Researcher: The target is bacterial 6-carboxy-5,6,7,8-tetrahydropterin synthase: MYELTIKRSFVAKHGLRHYQGGTEPIHEHEWHVWITITGTTLDQSGCLIDFVDLNTWFEQSIADWNGKILNEVPPFDDKTSSPSAENVAKVIYNRLSEVVPNTVVLRQIEVEEEPGCRAAYRGMD

The starting nanobody is: QVQLVESGGGLVQAEGSLRLSCLVSGDISFVLLWGWYRQAPGKQREFVARINFNDRTDYADSVRGRFTISKDNSKKTLYLQMGSLQPEDTAVYYCRLLASSDYWGQGTQVTVSS

A model of the two together, with the target as the first chain:
């Protein structure tokens, strides 16, 4: 079983919904994302997956968020859906897991919005 | 609003062929993937085939080599060419579009008689 992790980032604004009686003031973060995949089969070059491809899939998975206010774009434009680090990790996981090839498994998405504060989503094993 | 309408289903004899189509209507600003799923009576919906935004395709093992997914961006249409059909392929086939939201069609029935 091989495992690899890449780190990417994007910039977006957000405010937590249902926080102290309302939505907190919109503020900006650089969101750091760690993407962990696993698999057993290497290609002819000895790679589990091409990192350029993985990066491209990640960038497409957040393309509608980059530079935006998360509260105003799907799925967080629904006022019942709060753009917390936990929920952001889950949405990225669900989107990216659909586009990676079936030769690998998306193991985890980990997100950091404040330095040292990370949330991870691993799906259902 | 985005809507997906499947067509091309029906009754076919074993070893026969069908081509399913999925017409997308509405305003779509980005797409992660297009997909076909199926659900036989009493079973969970299962993956059949997908094509992602960079044209990579993937198939369930049960259909690999028999089914071909394709899309026509100008017609906003997804296709599933199904060959060498067997009774086990009998199911309702659903079109899926994963974009900013997850859209599903209402399904088209495929019945393969022995």
């Amino acid at each position: 079983m091989y495992e690899l992790t890449i780190k990417r980032s994007f910039v977006a604004k957000h405010g937590l919904r249902h926080y102290q009686g309302g939505t907190e003031p919109i503020h900006e973060h650089e969101w750091h994302v760690w993407i962990t995949i696993t698999g057993t089969t290497l290609d002819q070059s000895g790679c589990l997956i091409d990192f350029v491809d993985l990066n491209t899939w990640f960038e497409q998975s957040i393309a509608d968020w980059n530079g935006k206010i998360l509260n105003e774009v799907p799925p967080f434009d629904d006022k019942t859906s709060s753009p917390s680090a936990e929920n952001v990790a889950k949405v990225i996981y669900n989107r990216l897991s659909e586009v990676v090839p079936n030769t690998v498994v998306l193991r985890q998405i980990e997100v950091e919005e404040e330095p040292g504060c990370r949330a991870a989503y691993r799906g259902m094993d | 609003q985005v809507q997906l309408v499947e067509s091309g289903g029906g009754l076919v004899q074993a070893e026969g062929s069908l081509r399913l189509s999925c017409l997308v209507s509405g305003d779509i600003s980005f797409v992660l993937l297009w997909g076909w799923y199926r659900q036989a009576p009493g079973k969970q919906r299962e993956f059949v085939a997908r094509i992602n935004f960079n044209d990579r395709t993937d198939y369930a093992d049960s259909v690999r080599g028999r089914f071909t997914i394709s899309k026509d961006n100008s017609k906003k249409t997804l296709y599933l060419q199904m060959g060498s059909l067997q009774p086990e392929d009998t199911a309702v086939y659903y079109c899926r579009l994963l974009a900013s939201s997850d859209y599903w069609g209402q399904g088209t029935q495929v019945t393969v008689s022995s």

Modeller: All structures and binding outcomes here are computed predictions, not measurements.

Researcher: L32T+R56I in the binder: keep or toss?

Modeller: Toss; predicted binding worsens. Binder L32 in CDR1 nestles against target Q60, S61, R95 and V99, while R56 in CDR2 forms a salt bridge with target D53 and rests on W57. The variant has no reliable pose; lost packing, lost charge or both could be responsible.

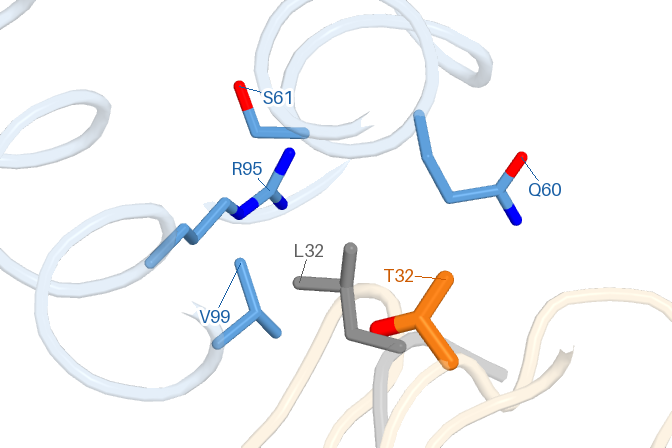
L32T overlaid on the earlier pose, with the old side chain gray, the new one orange, and target Q60, S61, R95 and V99 blue. Dashes in these pictures mark polar contacts in a single prediction; the text follows the consensus of the predictions, so the two can differ.

Researcher: Does R50F+S100L weaken or strengthen the association?

Modeller: Weakens it, in the prediction. Binder R50 in CDR2 hydrogen-bonds to the target backbone at E98 and V100, and S100 in CDR3 touches target P74. Phenylalanine cannot supply those bonds, but the new pose is uncertain and either replacement could matter.

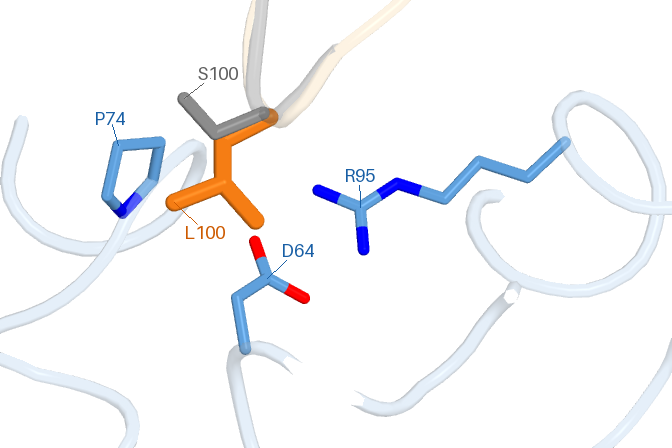
S100L overlaid on the earlier pose, near target D64, P74 and R95.

Researcher: What happens to binding with L98F?

Modeller: It is predicted to decrease. Binder L98 in CDR3 lies against target E98. No dependable pose emerges, perhaps because a rigid ring fits that space poorly.

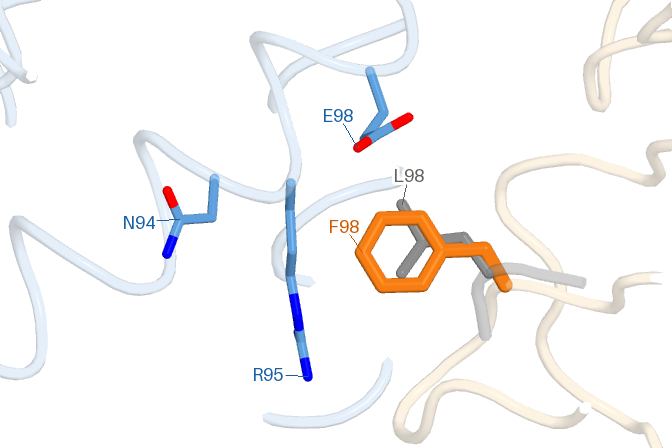
L98F beside target N94, R95 and E98.

Researcher: Keep or toss L33F+R96Q?

Modeller: Toss; modelled binding worsens. Binder L33 in CDR1 contacts target E98 and V99, and R96 in CDR3 makes a salt bridge with that same glutamate. Added bulk or lost charge may explain why the variant cannot be placed confidently.

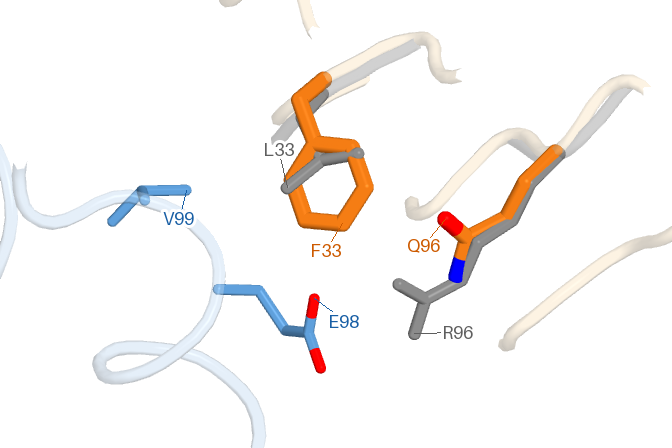
L33F+R96Q overlaid on the earlier pose, with target E98 and V99.

Researcher: Does L33K strengthen or weaken binding?

Modeller: Weakens it, by prediction, leaving the pose unresolved. Lysine might seem a partner for target E98, but leucine's nonpolar packing there and against V99 probably matters more.

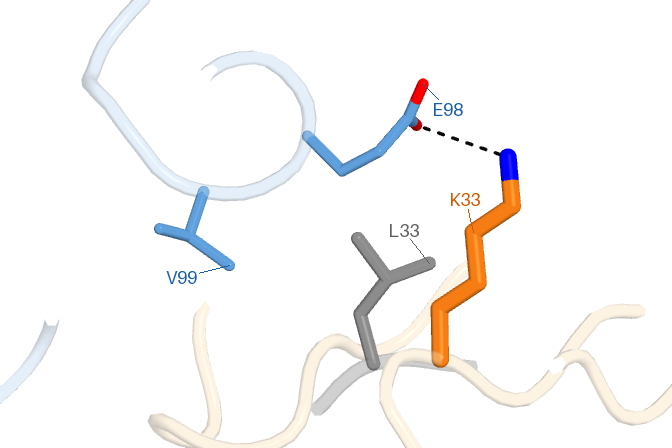
L33K beside target E98 and V99.

Researcher: Suppose L32Y goes in. What happens?

Modeller: Predicted binding decreases, with no trustworthy pose. Tyrosine may be too large for leucine's niche among target Q60, S61, R95 and V99.

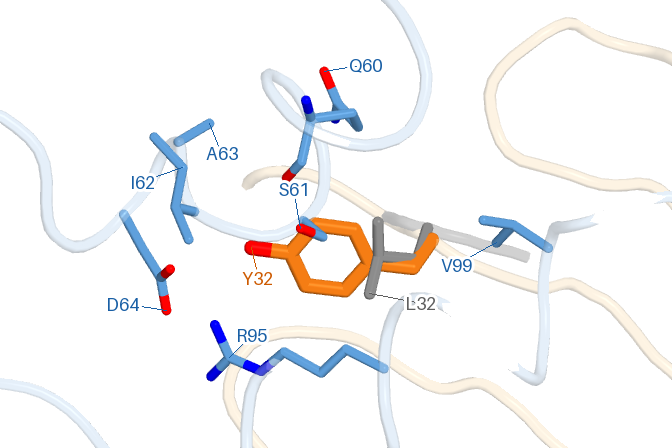
L32Y overlaid on the earlier pose, amid target residues including Q60, S61, R95 and V99.

Researcher: And L32G, keep or toss?

Modeller: Toss; computed binding worsens and the pose is again uncertain. Glycine removes the side chain that fills that niche. Taken with tyrosine, this suggests that leucine's size and shape both count.

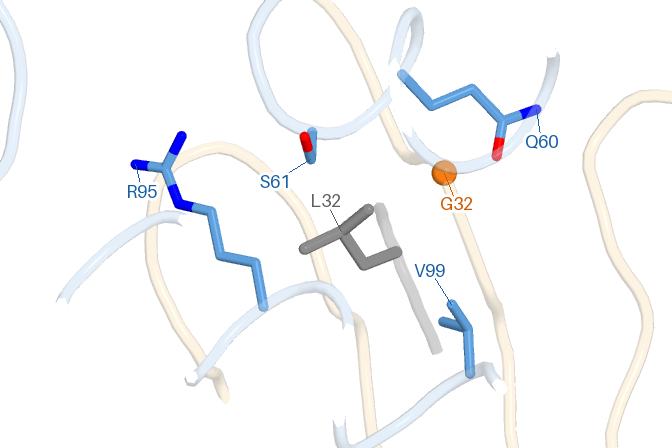
L32G among target Q60, S61, R95 and V99.

Researcher: Does S101R weaken or strengthen the association?

Modeller: Strengthens it, in the model. Binder S101 in CDR3 has no consistent partner, whereas the long, positive arginine reaches target P74 and forms a salt bridge with D77. It appears to extend the interface, and the S101R design replaces the starting sequence as the baseline.

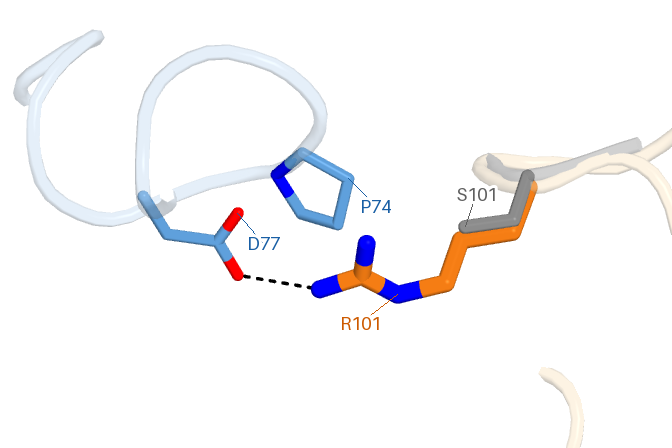
S101R beside target P74 and D77.

Researcher: What happens if L32E+N52L is added?

Modeller: Predicted binding drops sharply, and no credible pose remains. Binder N52 in CDR2 only grazes target W57 and V99, while L32 fills its niche. Burying a charge there could be costly, though this round cannot separate the two replacements.

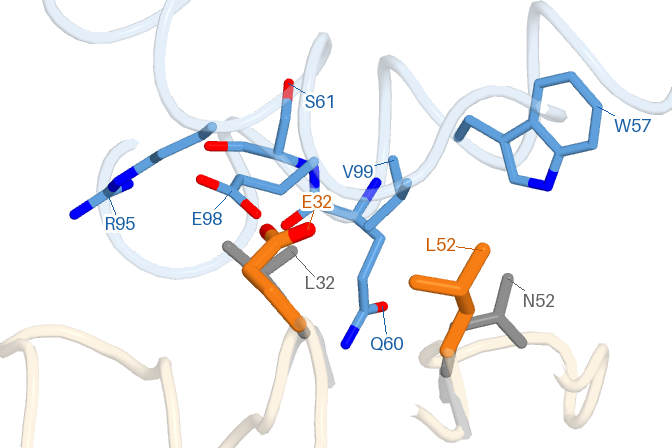
L32E+N52L overlaid on the earlier pose, with target W57, Q60, S61, R95, E98 and V99.

Researcher: N54L+R56K: keep or toss?

Modeller: Toss; modelled binding worsens. In binder CDR2, L54 settles against target W57, which N54 only brushes. However, K56 loses arginine's salt bridge to target D53 and its contact with W57. That loss probably outweighs the gain, suggesting that positive charge alone is insufficient.

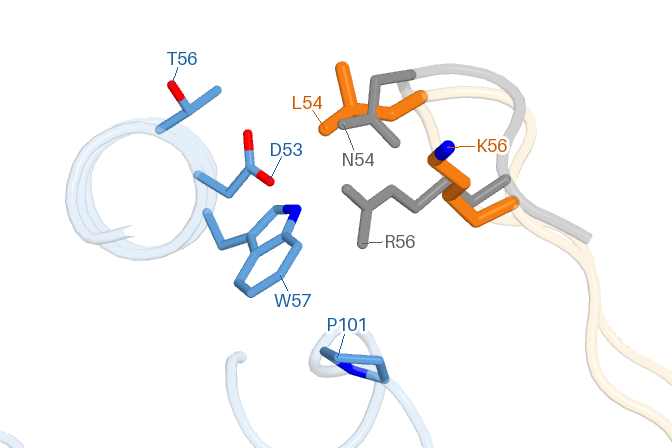
N54L+R56K near target D53, T56, W57 and P101.

Researcher: Does R101F strengthen or weaken binding?

Modeller: Weakens it greatly, by prediction, with no reliable pose. A ring could in principle lie against target P74, but it cannot pair with D77, which points to the salt bridge as arginine's likely advantage.

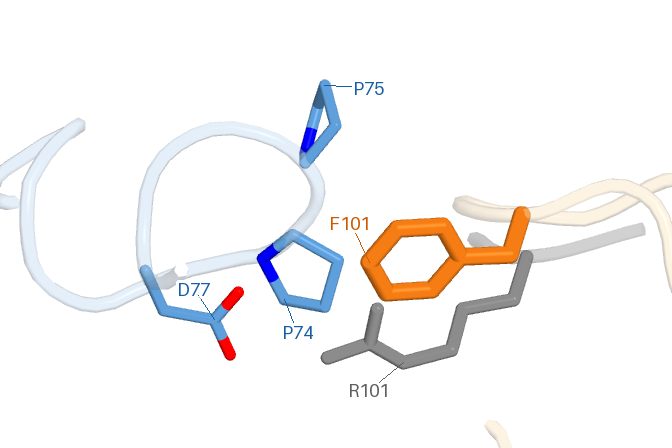
R101F beside target P74, P75 and D77.

Researcher: What does introducing R50H+R56L do?

Modeller: Expected binding falls steeply, and the new contacts are unclear. Histidine may be too short for the bonds binder R50 makes to the target backbone, and leucine cannot form a salt bridge with target D53.

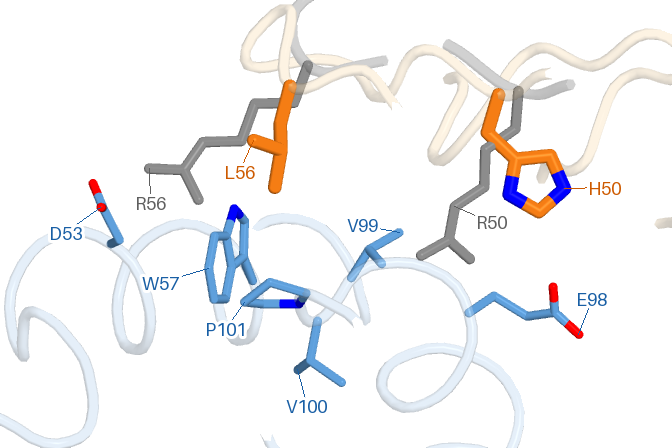
R50H+R56L with target D53, W57 and E98 through P101.

Researcher: Is V31Q+D58H one to keep or toss?

Modeller: Toss; predicted binding worsens. Binder position 31 in CDR1 retains its backbone hydrogen bond to target Q60. In CDR2, D58's hydrogen bond to target N102 gives way to a glancing histidine contact, and binder R50 loses its bond to the target V100 backbone. Those losses may explain the decline.

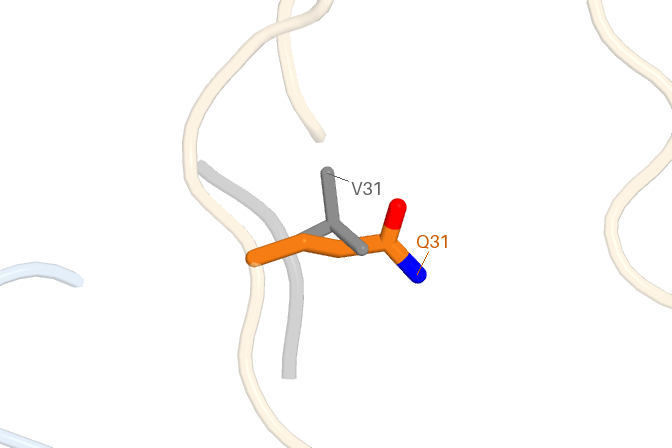
V31Q, with no target residue close enough to draw.

Researcher: Does V31L weaken or strengthen the association?

Modeller: Weakens it, in the prediction. The backbone bond to target Q60 survives, so the contacts do not explain this result.

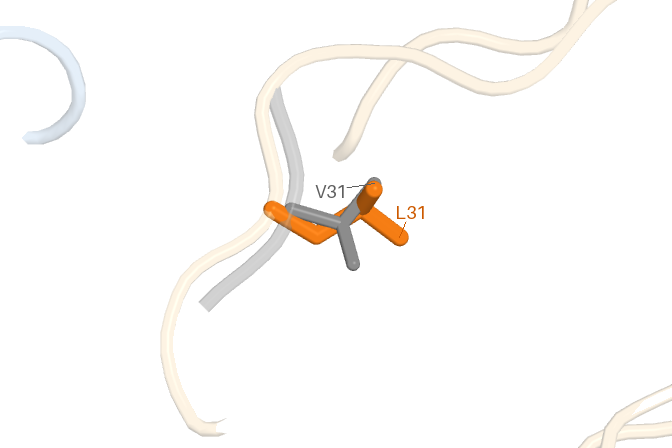
V31L, with no target residue within drawing range.

Researcher: Suppose F30L+R101H goes in?

Modeller: Computed binding decreases markedly, without a settled pose. In the baseline, binder F30 in CDR1 leans on target D64, and R101 pairs with target D77. Histidine is shorter than arginine and mostly neutral, so it probably loses that pairing, though F30L may contribute too.

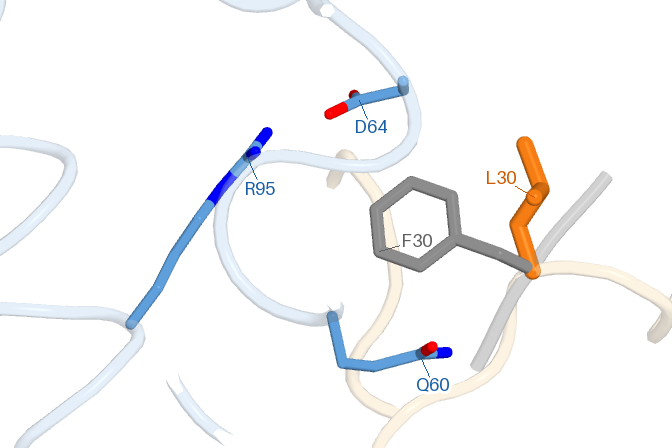
F30L overlaid on the earlier pose, near target Q60, D64 and R95.

Researcher: F30R+F53Y: keep or toss?

Modeller: Toss; predicted binding is far worse and the pose uncertain. Binder F53 in CDR2 sits against target T56, W57 and Q60, where an added hydroxyl may fit badly. Replacing the binder's ring beside target D64 with flexible arginine could also hurt.

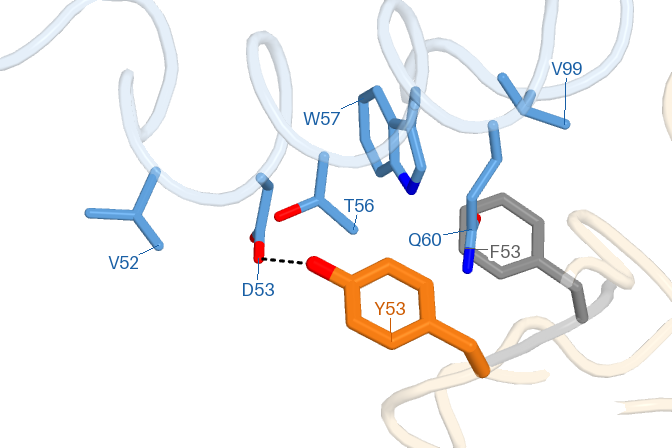
F53Y amid target residues including T56, W57 and Q60.

Researcher: Does L98I+S100R strengthen or weaken binding?

Modeller: Weakens it substantially, in the model, leaving no dependable pose. Binder L98 meets target E98, and S100 meets target P74. Altered branching at the first or extra bulk at the second might disturb how CDR3 sits.

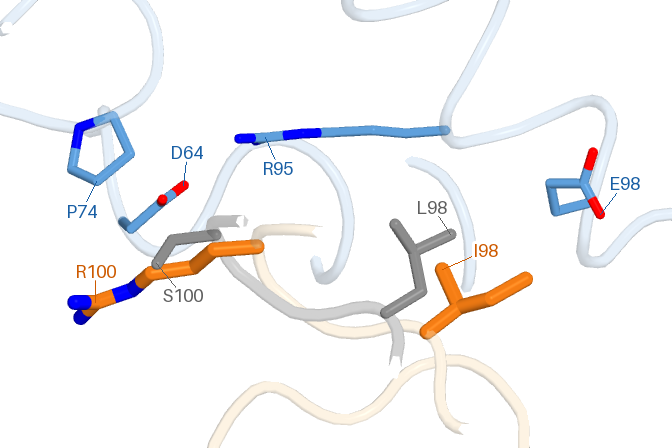
L98I+S100R with target D64, P74, R95 and E98.

Researcher: What happens with S100W alone?

Modeller: Predicted binding falls heavily, and the binder cannot be placed with confidence. Space beside target P74 seems limited, which also fits the rounds involving leucine and arginine here.

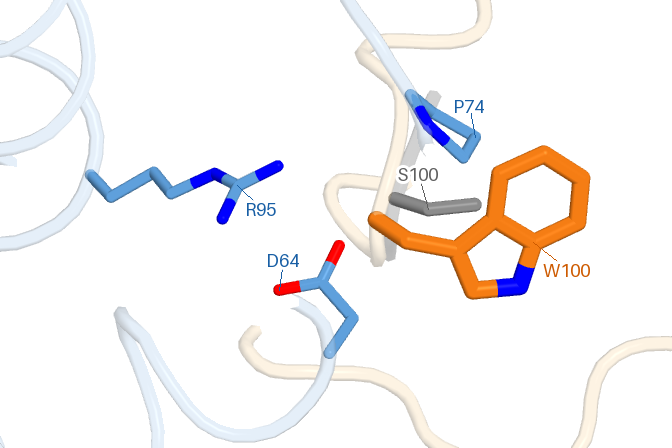
S100W near target D64, P74 and R95.

Researcher: F30H+N54D: keep or toss?

Modeller: Keep; predicted binding improves greatly. Binder H30 touches target A63 as well as D64, and D54 turns a faint contact with target W57 into a hydrogen bond. Binder S100 also gains a hydrogen bond to target D64. A polar ring may suit that acidic neighbourhood, and aspartate is a good acceptor for tryptophan's NH, but neither replacement can take sole credit.

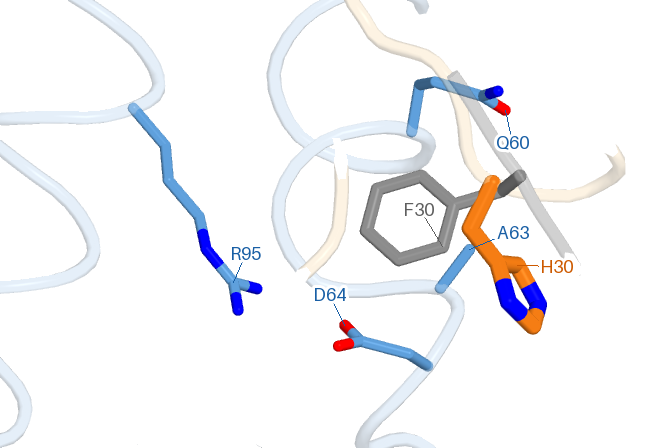
F30H beside target Q60, A63, D64 and R95.

Researcher: Which design is best overall?

Modeller: The one carrying F30H+N54D+S101R. It is predicted to bind far better than the start, with moderate confidence in its interface. Its sequence is: QVQLVESGGGLVQAEGSLRLSCLVSGDISHVLLWGWYRQAPGKQREFVARINFDDRTDYADSVRGRFTISKDNSKKTLYLQMGSLQPEDTAVYYCRLLASRDYWGQGTQVTVSS

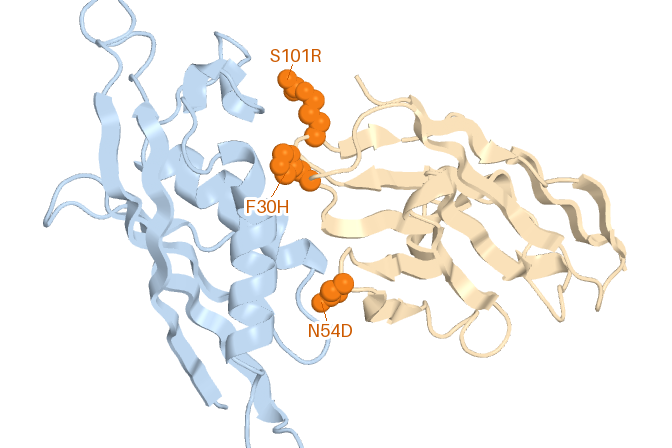
The final complex, with the target pale blue, the binder pale orange, and the side chains of F30H+N54D+S101R as orange spheres.

Researcher: What does this target want from a binder?

Modeller: The predictions favor arginines facing its acidic residues: binder R56 with target D53, R96 with E98, and R101 with D77. Between them, they favor fitted hydrophobic side chains, namely binder L32, L33 and L98, and probably F53.

Compact polar residues complete the modelled interface. Binder H30 and S100 meet target D64, D54 bonds to target W57, and N52 bonds to the target V99 backbone, though H30 and D54 are supported only as a pair. Binder V31 bonds to target Q60 through its backbone and fares best unchanged.

The predictions argue against resizing binder L32, putting lysine at 33, adding bulk at 98 or 100, or giving up the salt-bridging arginines. That advice is firmest where single replacements support it, at binder positions 32, 33, 98, 100 and 101.